Nanobody design review: a putative XRE family transcriptional regulator

The binder covers a largely hydrophobic face of the target's N-terminal helices, edged with acidic side chains, and reaches across to a loop later in the chain. The target is a putative XRE family transcriptional regulator, possibly just one domain of it. The structures and binding effects here, however plausible, are computed predictions and not measurements.

Target sequence: MKSFQDFRSDLAKEDPELFISLEIVGKLIAARDRHKISQRKLSELSGVPQKTISRIENGLDVPKMQTLIKLTDALDL

Starting nanobody: QVQLVESGGGLVQAGASLRLSCAASGSIFRFPMHFMGWYRQAPGKQRELVAAILWAVPYTNYADSVKGRFTISRDRAKNMVYLQMNSLKPEDTAVYYCNFGSERDDKDKESWGQGTQVTVSS

Predicted structure:
Amino acid sequence: MKSFQDFRSDLAKEDPELFISLEIVGKLIAARDRHKISQRKLSELSGVPQKTISRIENGLDVPKMQTLIKLTDALDL
Amino acid sequence: QVQLVESGGGLVQAGASLRLSCAASGSIFRFPMHFMGWYRQAPGKQRELVAAILWAVPYTNYADSVKGRFTISRDRAKNMVYLQMNSLKPEDTAVYYCNFGSERDDKDKESWGQGTQVTVSS
């Protein structure tokens, strides 16, 4: 490992599920910004508690697959 | 928006151990793939990444030169990152810095703390 990019690449090889989960969160943040909706509105649309969305977007928690499915469905991803 | 304060350096003999600490404050968790890292810079050399940890889950990685000797860890409740350095060698002599890594935080990589000096004598 020589850089954070190498760290990301190694994570993608060693734990692809974790890597993909975090990459999907990045796409969720971008999609929410593109649709100009709040975390509260996304909570209403998805059924995911707003606090959970906030923690996931701030890198405090890794989302469960069920949570990712609800959020992606709400944002038409 | 994040402040990082390094401590725990010192002068030790080869084979000794040291534990570095990094106190993080402010809004350090802006993006989901948030990494914290320890860097070092020896005189006349470029700053190099030696250990990194993912904040959400304790996935770690190391530079080859320190693998098996150094251990990165974090305490999420205290917003602390640590570097346990065992079997220290003279070539480990450097100023050690902590910083976060994120694809969106390139501006924050231009803001480094004073670091903590580690000197390993033979």
């Amino acid at each position: 490992m020589k850089s954070f990019q190498d760290f990301r690449s190694d994570l993608a090889k060693e734990d692809p599920e974790l890597f993909i989960s975090l990459e999907i969160v990045g796409k969720l943040i971008a999609a929410r910004d593109r649709h100009k909706i709040s975390q509260r509105k996304l909570s209403e649309l998805s059924g995911v508690p707003q606090k959970t969305i906030s923690r996931i977007e701030n890198g405090l928690d890794v989302p469960k697959m069920q949570t990712l499915i609800k959020l992606t469905d709400a944002l038409d991803l | 928006q994040v402040q990082l304060v390094e401590s725990g350096g010192g002068l030790v003999q080869a084979g000794a151990s040291l534990r570095l600490s990094c106190a993080a404050s402010g809004s350090i968790f802006r993006f989901p793939m948030h990494f914290m890292g320890w860097y070092r810079q020896a005189p006349g050399k470029q700053r190099e990444l030696v250990a990194a940890i993912l904040w959400a889950v304790p996935y770690t990685n190391y530079a080859d030169s320190v693998k098996g000797r150094f251990t990165i860890s974090r305490d999420r409740a205290k917003n602390m990152v640590y570097l346990q350095m065992n079997s220290l060698k003279p070539e480990d002599t450097a100023v050690y810095y902590c910083n976060f890594g994120s694809e969106r935080d390139d501006k924050d990589k231009e803001s480094w703390g004073q670091g903590t000096q580690v000197t390993v004598s033979s």

Numbering is sequential along each chain, not an antibody scheme. The helical face includes target F4, F7, L11, L18, F19 and L22, bordered by target D10 and E14, and the loop runs from target G59 to V62. The nanobody meets this surface mainly through CDR1 and CDR2, helped by framework residues L49 and R76. Every substitution is in the binder, and each trial is built on and compared with the current lead, initially the starting nanobody.

1. Logged F29M and Y59M. Predicted affinity for the target: worsened. In the current lead, binder F29 in CDR1 rests on target N58 and L60. Binder Y59 in CDR2 lies against target F7, L11 and E14, hydrogen bonding to E14 and the L11 backbone. Methionine offers neither ring nor hydroxyl, a plausible cost, but the variant cannot be placed reliably, so its contacts are unknown.

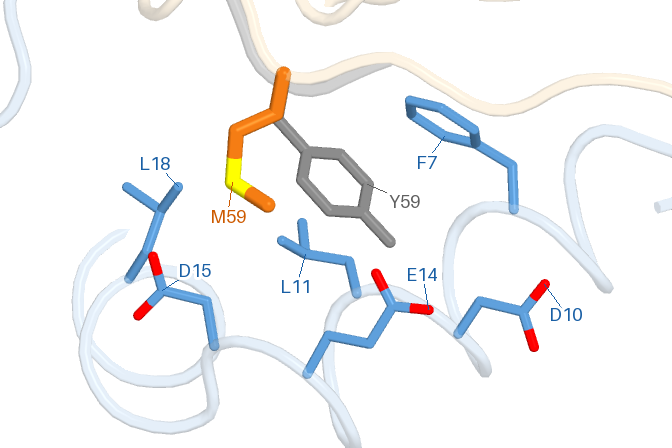
Y59M laid onto the earlier pose near target F7, L11 and E14, with the old side chain gray, the new one orange and target residues blue. In every panel, a dashed line is a polar contact in that particular model; only those that persist from model to model count as bonds in the text.

2. For Y59M with F100L, the model expects binding to fall. Binder F100 in CDR3 has no consistent target contact to lose, and the binding position is again uncertain. Suspicion falls on the shared removal of Y59, though that substitution is never tested alone.

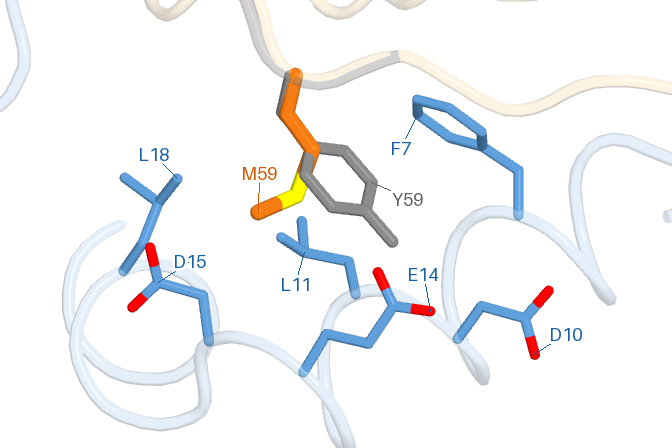
Y59M laid onto the earlier pose, beside target F7, D10, L11 and E14.

3. It seems that P32D, L54F and F100Y together are unfavorable to predicted binding. Binder P32 in CDR1 sits against target V25, G26 and I29, an awkward setting for a charged aspartate. Binder L54 in CDR2 meets target L18 and L22, where phenylalanine adds bulk, while position 100 has little contact. With no dependable model of the complex, these effects cannot be separated.

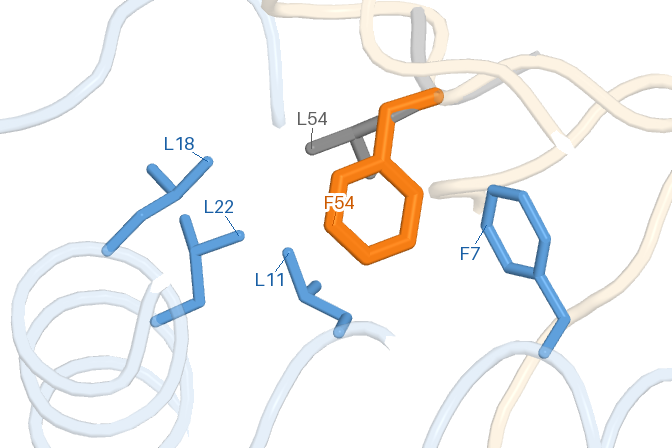
L54F laid onto the earlier pose, among target F7, L11, L18 and L22.

4. Logged R30I, L54Y and G101A. Predicted affinity: worsened. Binder Y54 keeps target L22 but trades L18 for F7 and L11. In CDR3, A101 firms up a faint contact with target F4, while in CDR1, I30 gives up arginine's light touch on target E57. The binder shifts, losing its A52 contact with target M1, its V57 contact with target V62, and the Y59 hydrogen bond to the target L11 backbone. Those losses may outweigh the new packing.

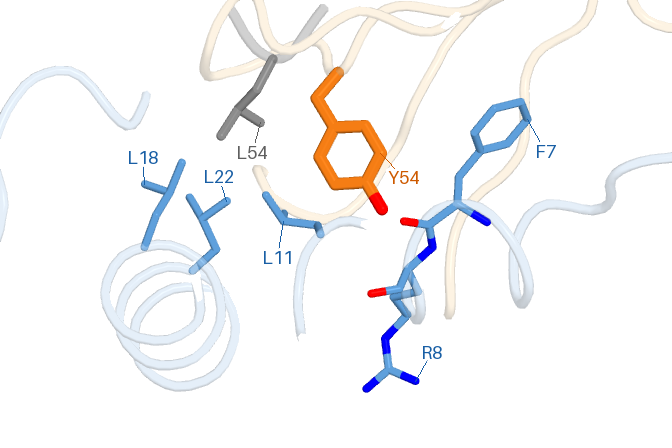
L54Y with target F7, L11, L18 and L22.

5. For R30L with L54D, the model expects binding to fall. Leucine removes a positive charge near target E57, and aspartate puts a negative one where binder L54 meets target L18 and L22. Burying a carboxylate among leucines is usually costly, but no trustworthy pose emerges to support that explanation.

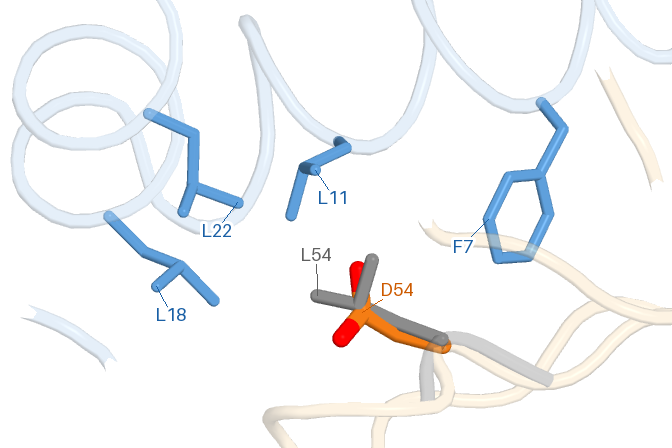
L54D laid onto the earlier pose, near target L11, L18 and L22.

6. It seems that F35Y, L54M and G101I together are of little consequence for predicted binding. Binder Y35 in CDR1 keeps target F4 and F7 but lets go of L11. Binder M54 moves from target L18 and L22 to F7 and L11, and I101 settles against target F4. Elsewhere, the gains include a salt bridge from binder R104 to target D33, while binder M33 leaves target R8 and binder V57 leaves target V62. The changes may roughly cancel, and the starting design remains the current lead.

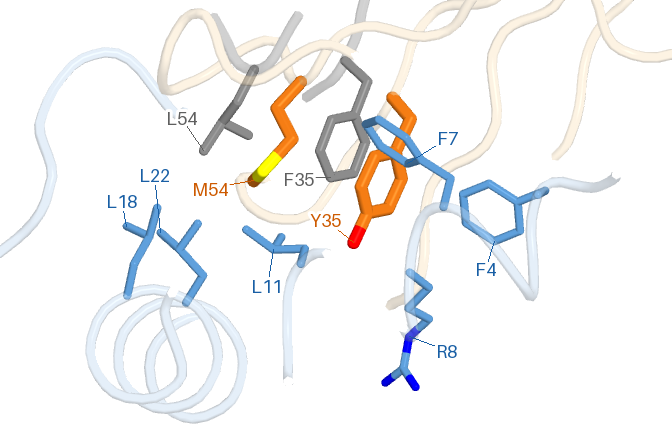
F35Y and L54M with target F4, F7, L11, L18 and L22.

7. Logged F35Y and A56V. Predicted affinity: greatly improved. Binder Y35 again holds target F4 and F7 without L11. In CDR2, A56 only grazes the target loop, whereas V56 fits against target G59, D61 and V62 and reaches L22. Binder F31 also gains a backbone hydrogen bond with target G59, although binder L54 leaves target L18 and L22. The branched valine probably fills space that alanine leaves open. It is the likelier contributor, since F35Y also appears in the neutral trial 6, but it is not isolated. Both substitutions enter the current lead.

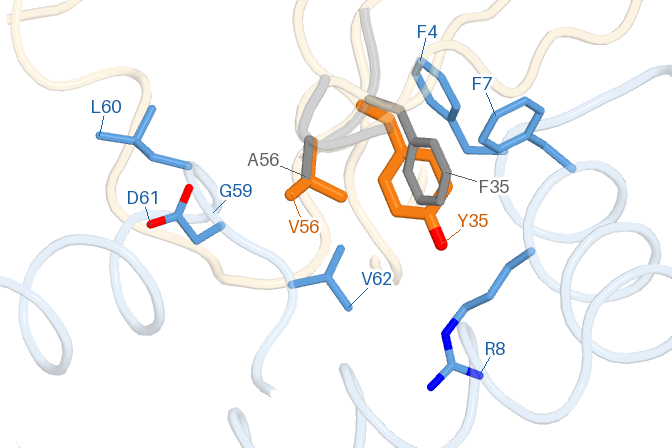
A56V and F35Y with target F4, F7 and the loop from G59 to V62.

8. For F31N, F100Q and S102G, the model expects binding to rise. Binder N31 in CDR1 keeps the backbone hydrogen bond with target G59 and adds one with target E57. Since these bonds use the main chain, asparagine may help by letting the loop adopt a suitable shape. In CDR3, Q100 drops a marginal contact with target F4, and G102 brushes it much as serine does. All three substitutions are carried forward, with the credit shared.

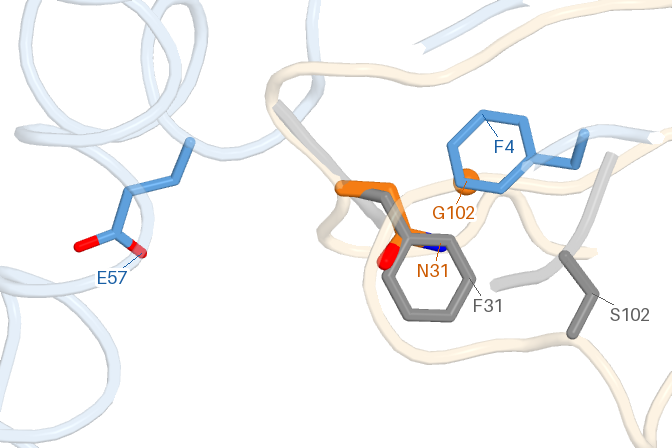
F31N and S102G with target F4 and E57.

9. It seems that N31F with D105L is unfavorable to predicted binding. Restoring phenylalanine replaces the backbone hydrogen bonds with glancing contacts at target E57, N58 and G59. Binder position 105 in CDR3 has no stable contact as either residue. This supports a role for N31, although an indirect effect of D105L remains possible.

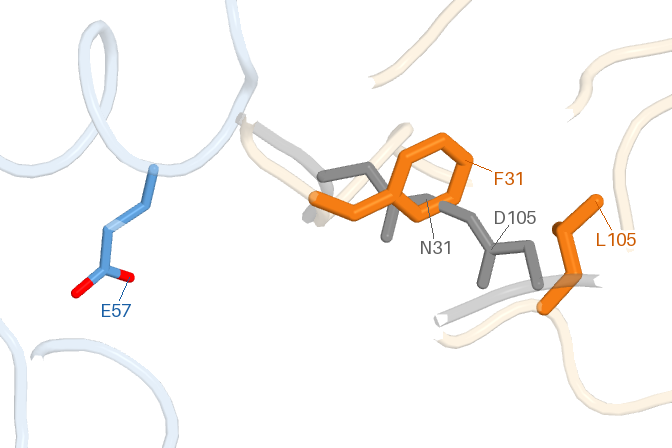
N31F and D105L, with target E57 drawn.

10. Logged M33W, A52I and N61L. Predicted affinity: greatly worsened. In CDR1, W33 keeps methionine's contacts with target F4, F19 and L22 and adds R8 and L11. In CDR2, I52 exchanges target M1 and F7 for F4, and L61 stays on M1 and F7 but cannot make asparagine's hydrogen bond to target D10. The pose moves, separating binder P32 from target I29, binder Y35 from target F7, and binder V56 from target D61. The added bulk may prevent close seating.

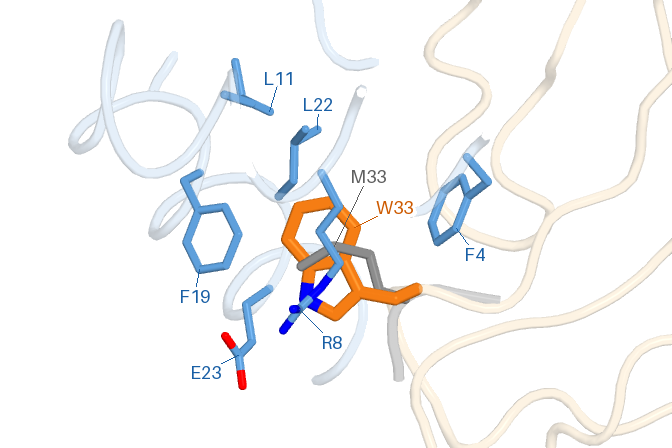
M33W with the old binder laid onto the new pose, near target F4, R8, L11, F19 and L22.

11. For R30L with A52M, the model expects binding to fall sharply. Binder L30 skims target I29 instead of E57 and N58. Binder M52 adds target F4 to alanine's contacts with M1 and F7, but binder Y35 loses target F7 and binder V56 loses target L60 and D61. Both larger residues tried at 52 coincide with Y35 leaving F7, which suggests crowding.

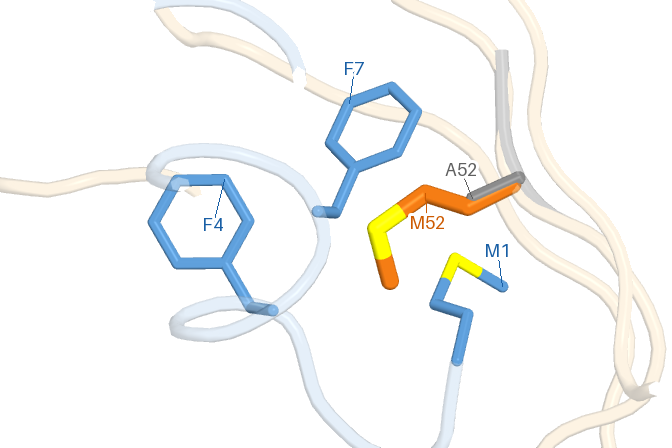
A52M with the old binder laid onto the new pose, beside target M1, F4 and F7.

12. It seems that F29S with R30G is strongly unfavorable to predicted binding. In the current lead these CDR1 residues touch the target only lightly, F29 at N58 and R30 at E57 and N58. Afterward, of these only a faint contact from G30 to target E57 remains. Such small losses hardly explain the result, but the binder also shifts and its V56 leaves target G59, L60 and D61. The original side chains may support the shape of CDR1.

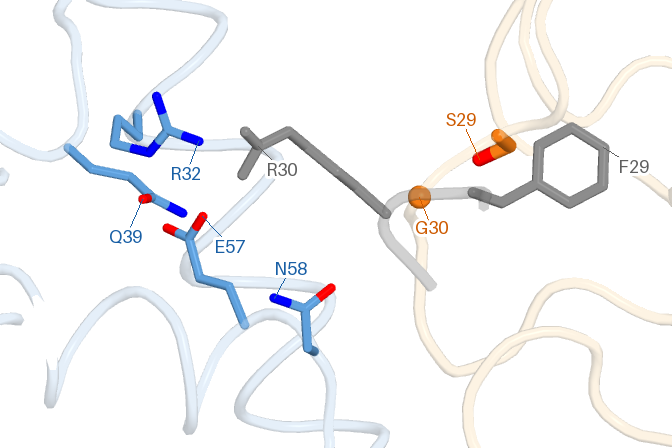
R30G and F29S with target R32, Q39, E57 and N58.

13. Logged I28F and Y59R. Predicted affinity: greatly worsened. Binder position 28 in CDR1 has no lasting target contact before or after. Binder R59 keeps target L11 and forms a salt bridge with target D15, but loses tyrosine's contacts with target F7 and E14 and its hydrogen bonds. The charge pair apparently cannot replace a well-seated aromatic ring.

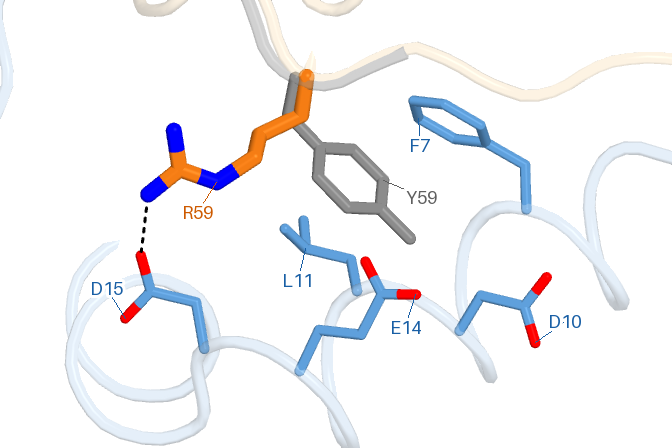
Y59R with target F7, L11, E14 and D15.

14. For R30G, N31F and Y59R, the model expects binding to fall sharply. Binder R59 touches target L11 and pairs with both E14 and D15, yet still misses F7. Binder F31 loses the backbone bonds to target E57 and G59, and G30 only grazes target I29. In the shifted pose, binder P32 leaves target V25 and binder M33 leaves target F19 and L22, so the damage is probably spread across both binder loops.

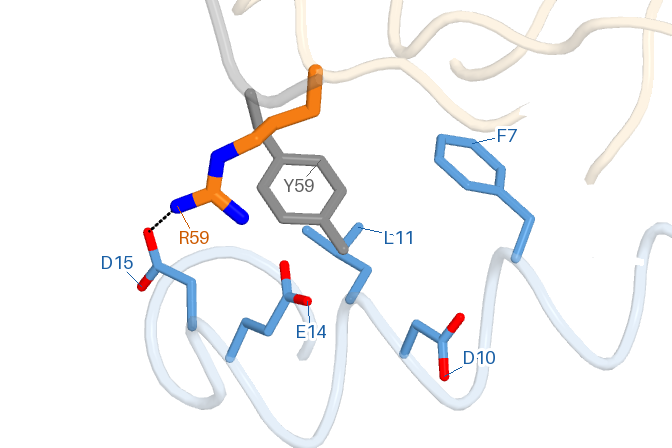
Y59R beside target F7, D10, L11, E14 and D15.

15. It seems that R30G with Y59R, this time keeping N31, is strongly unfavorable to predicted binding. Binder G30 has no regular contact, and R59 abandons target F7, L11 and E14 for L18 and a salt bridge with D15. The binder moves, pulling its V56 off target L60, D61 and V62. Y59R is common to trials 13 through 15, which implicates it without isolating it.

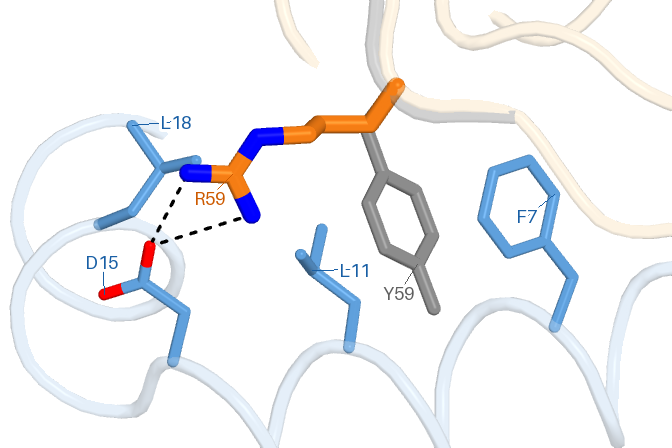
Y59R with the old binder laid onto the new pose, near target F7, L11, D15 and L18.

16. Logged P32F and G102D. Predicted affinity: greatly worsened. Binder P32 fits against target V25 and I29, whereas F32 only brushes L22 and I29. Binder D102 loses glycine's slight contact with target F4. Binder Y39 and L49 gain target F4, but binder M33 loses target F19 and binder V56 loses target L60. Proline's compact, rigid ring may be needed to position CDR1.

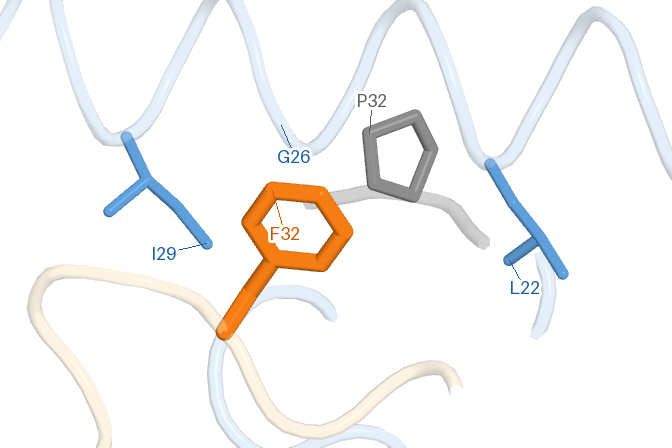
P32F with the old binder laid onto the new pose, beside target L22, G26 and I29.

The best design overall comes from trial 8 and carries F31N, F35Y, A56V, F100Q and S102G. It is predicted to bind far better than the start, with a confidently modelled interface.

Final nanobody: QVQLVESGGGLVQAGASLRLSCAASGSIFRNPMHYMGWYRQAPGKQRELVAAILWVVPYTNYADSVKGRFTISRDRAKNMVYLQMNSLKPEDTAVYYCNQGGERDDKDKESWGQGTQVTVSS

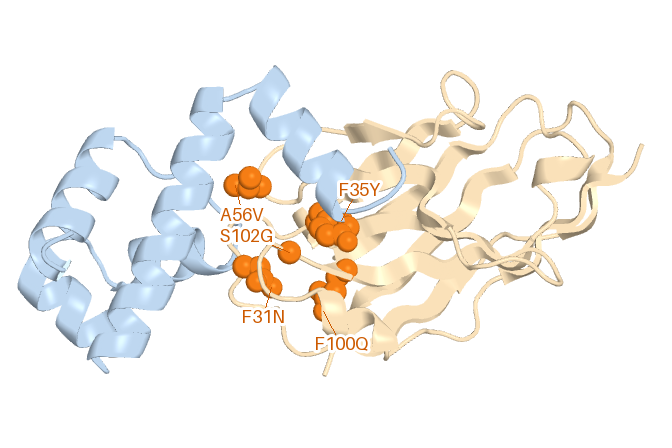
The whole final complex, with the target pale blue, the binder pale orange and the side chains that differ from the start as orange spheres.

The predictions favor a binder that holds the target's helical face and its loop together, though no trial tests a substitution alone. On the helices, they favor aromatic residues at binder 35 and 59: Y35 against target F4 and F7, and Y59 on target F7 and L11 with hydrogen bonds to E14 and the L11 backbone. Around these, they favor compact P32 on target V25 and I29, flexible M33 on target F4, F19 and L22, small A52 beside target M1 and F7, and polar N61 bonding to target D10. At the loop, they favor a small branched hydrophobe at binder 56 and asparagine at 31, whose backbone pairs with target E57 and G59. Binder R76 bonds to the target L60 backbone, while CDR3 contributes little direct contact.

The predictions argue against extra bulk at binder 32, 33 and 52, negative charge at 32 or 54, and trading Y59 for methionine or a salt-bridging arginine. They also favor leaving binder F29 and R30 in place despite their light contacts. New contacts deserve caution whenever they come with binder V56 slipping off the target loop.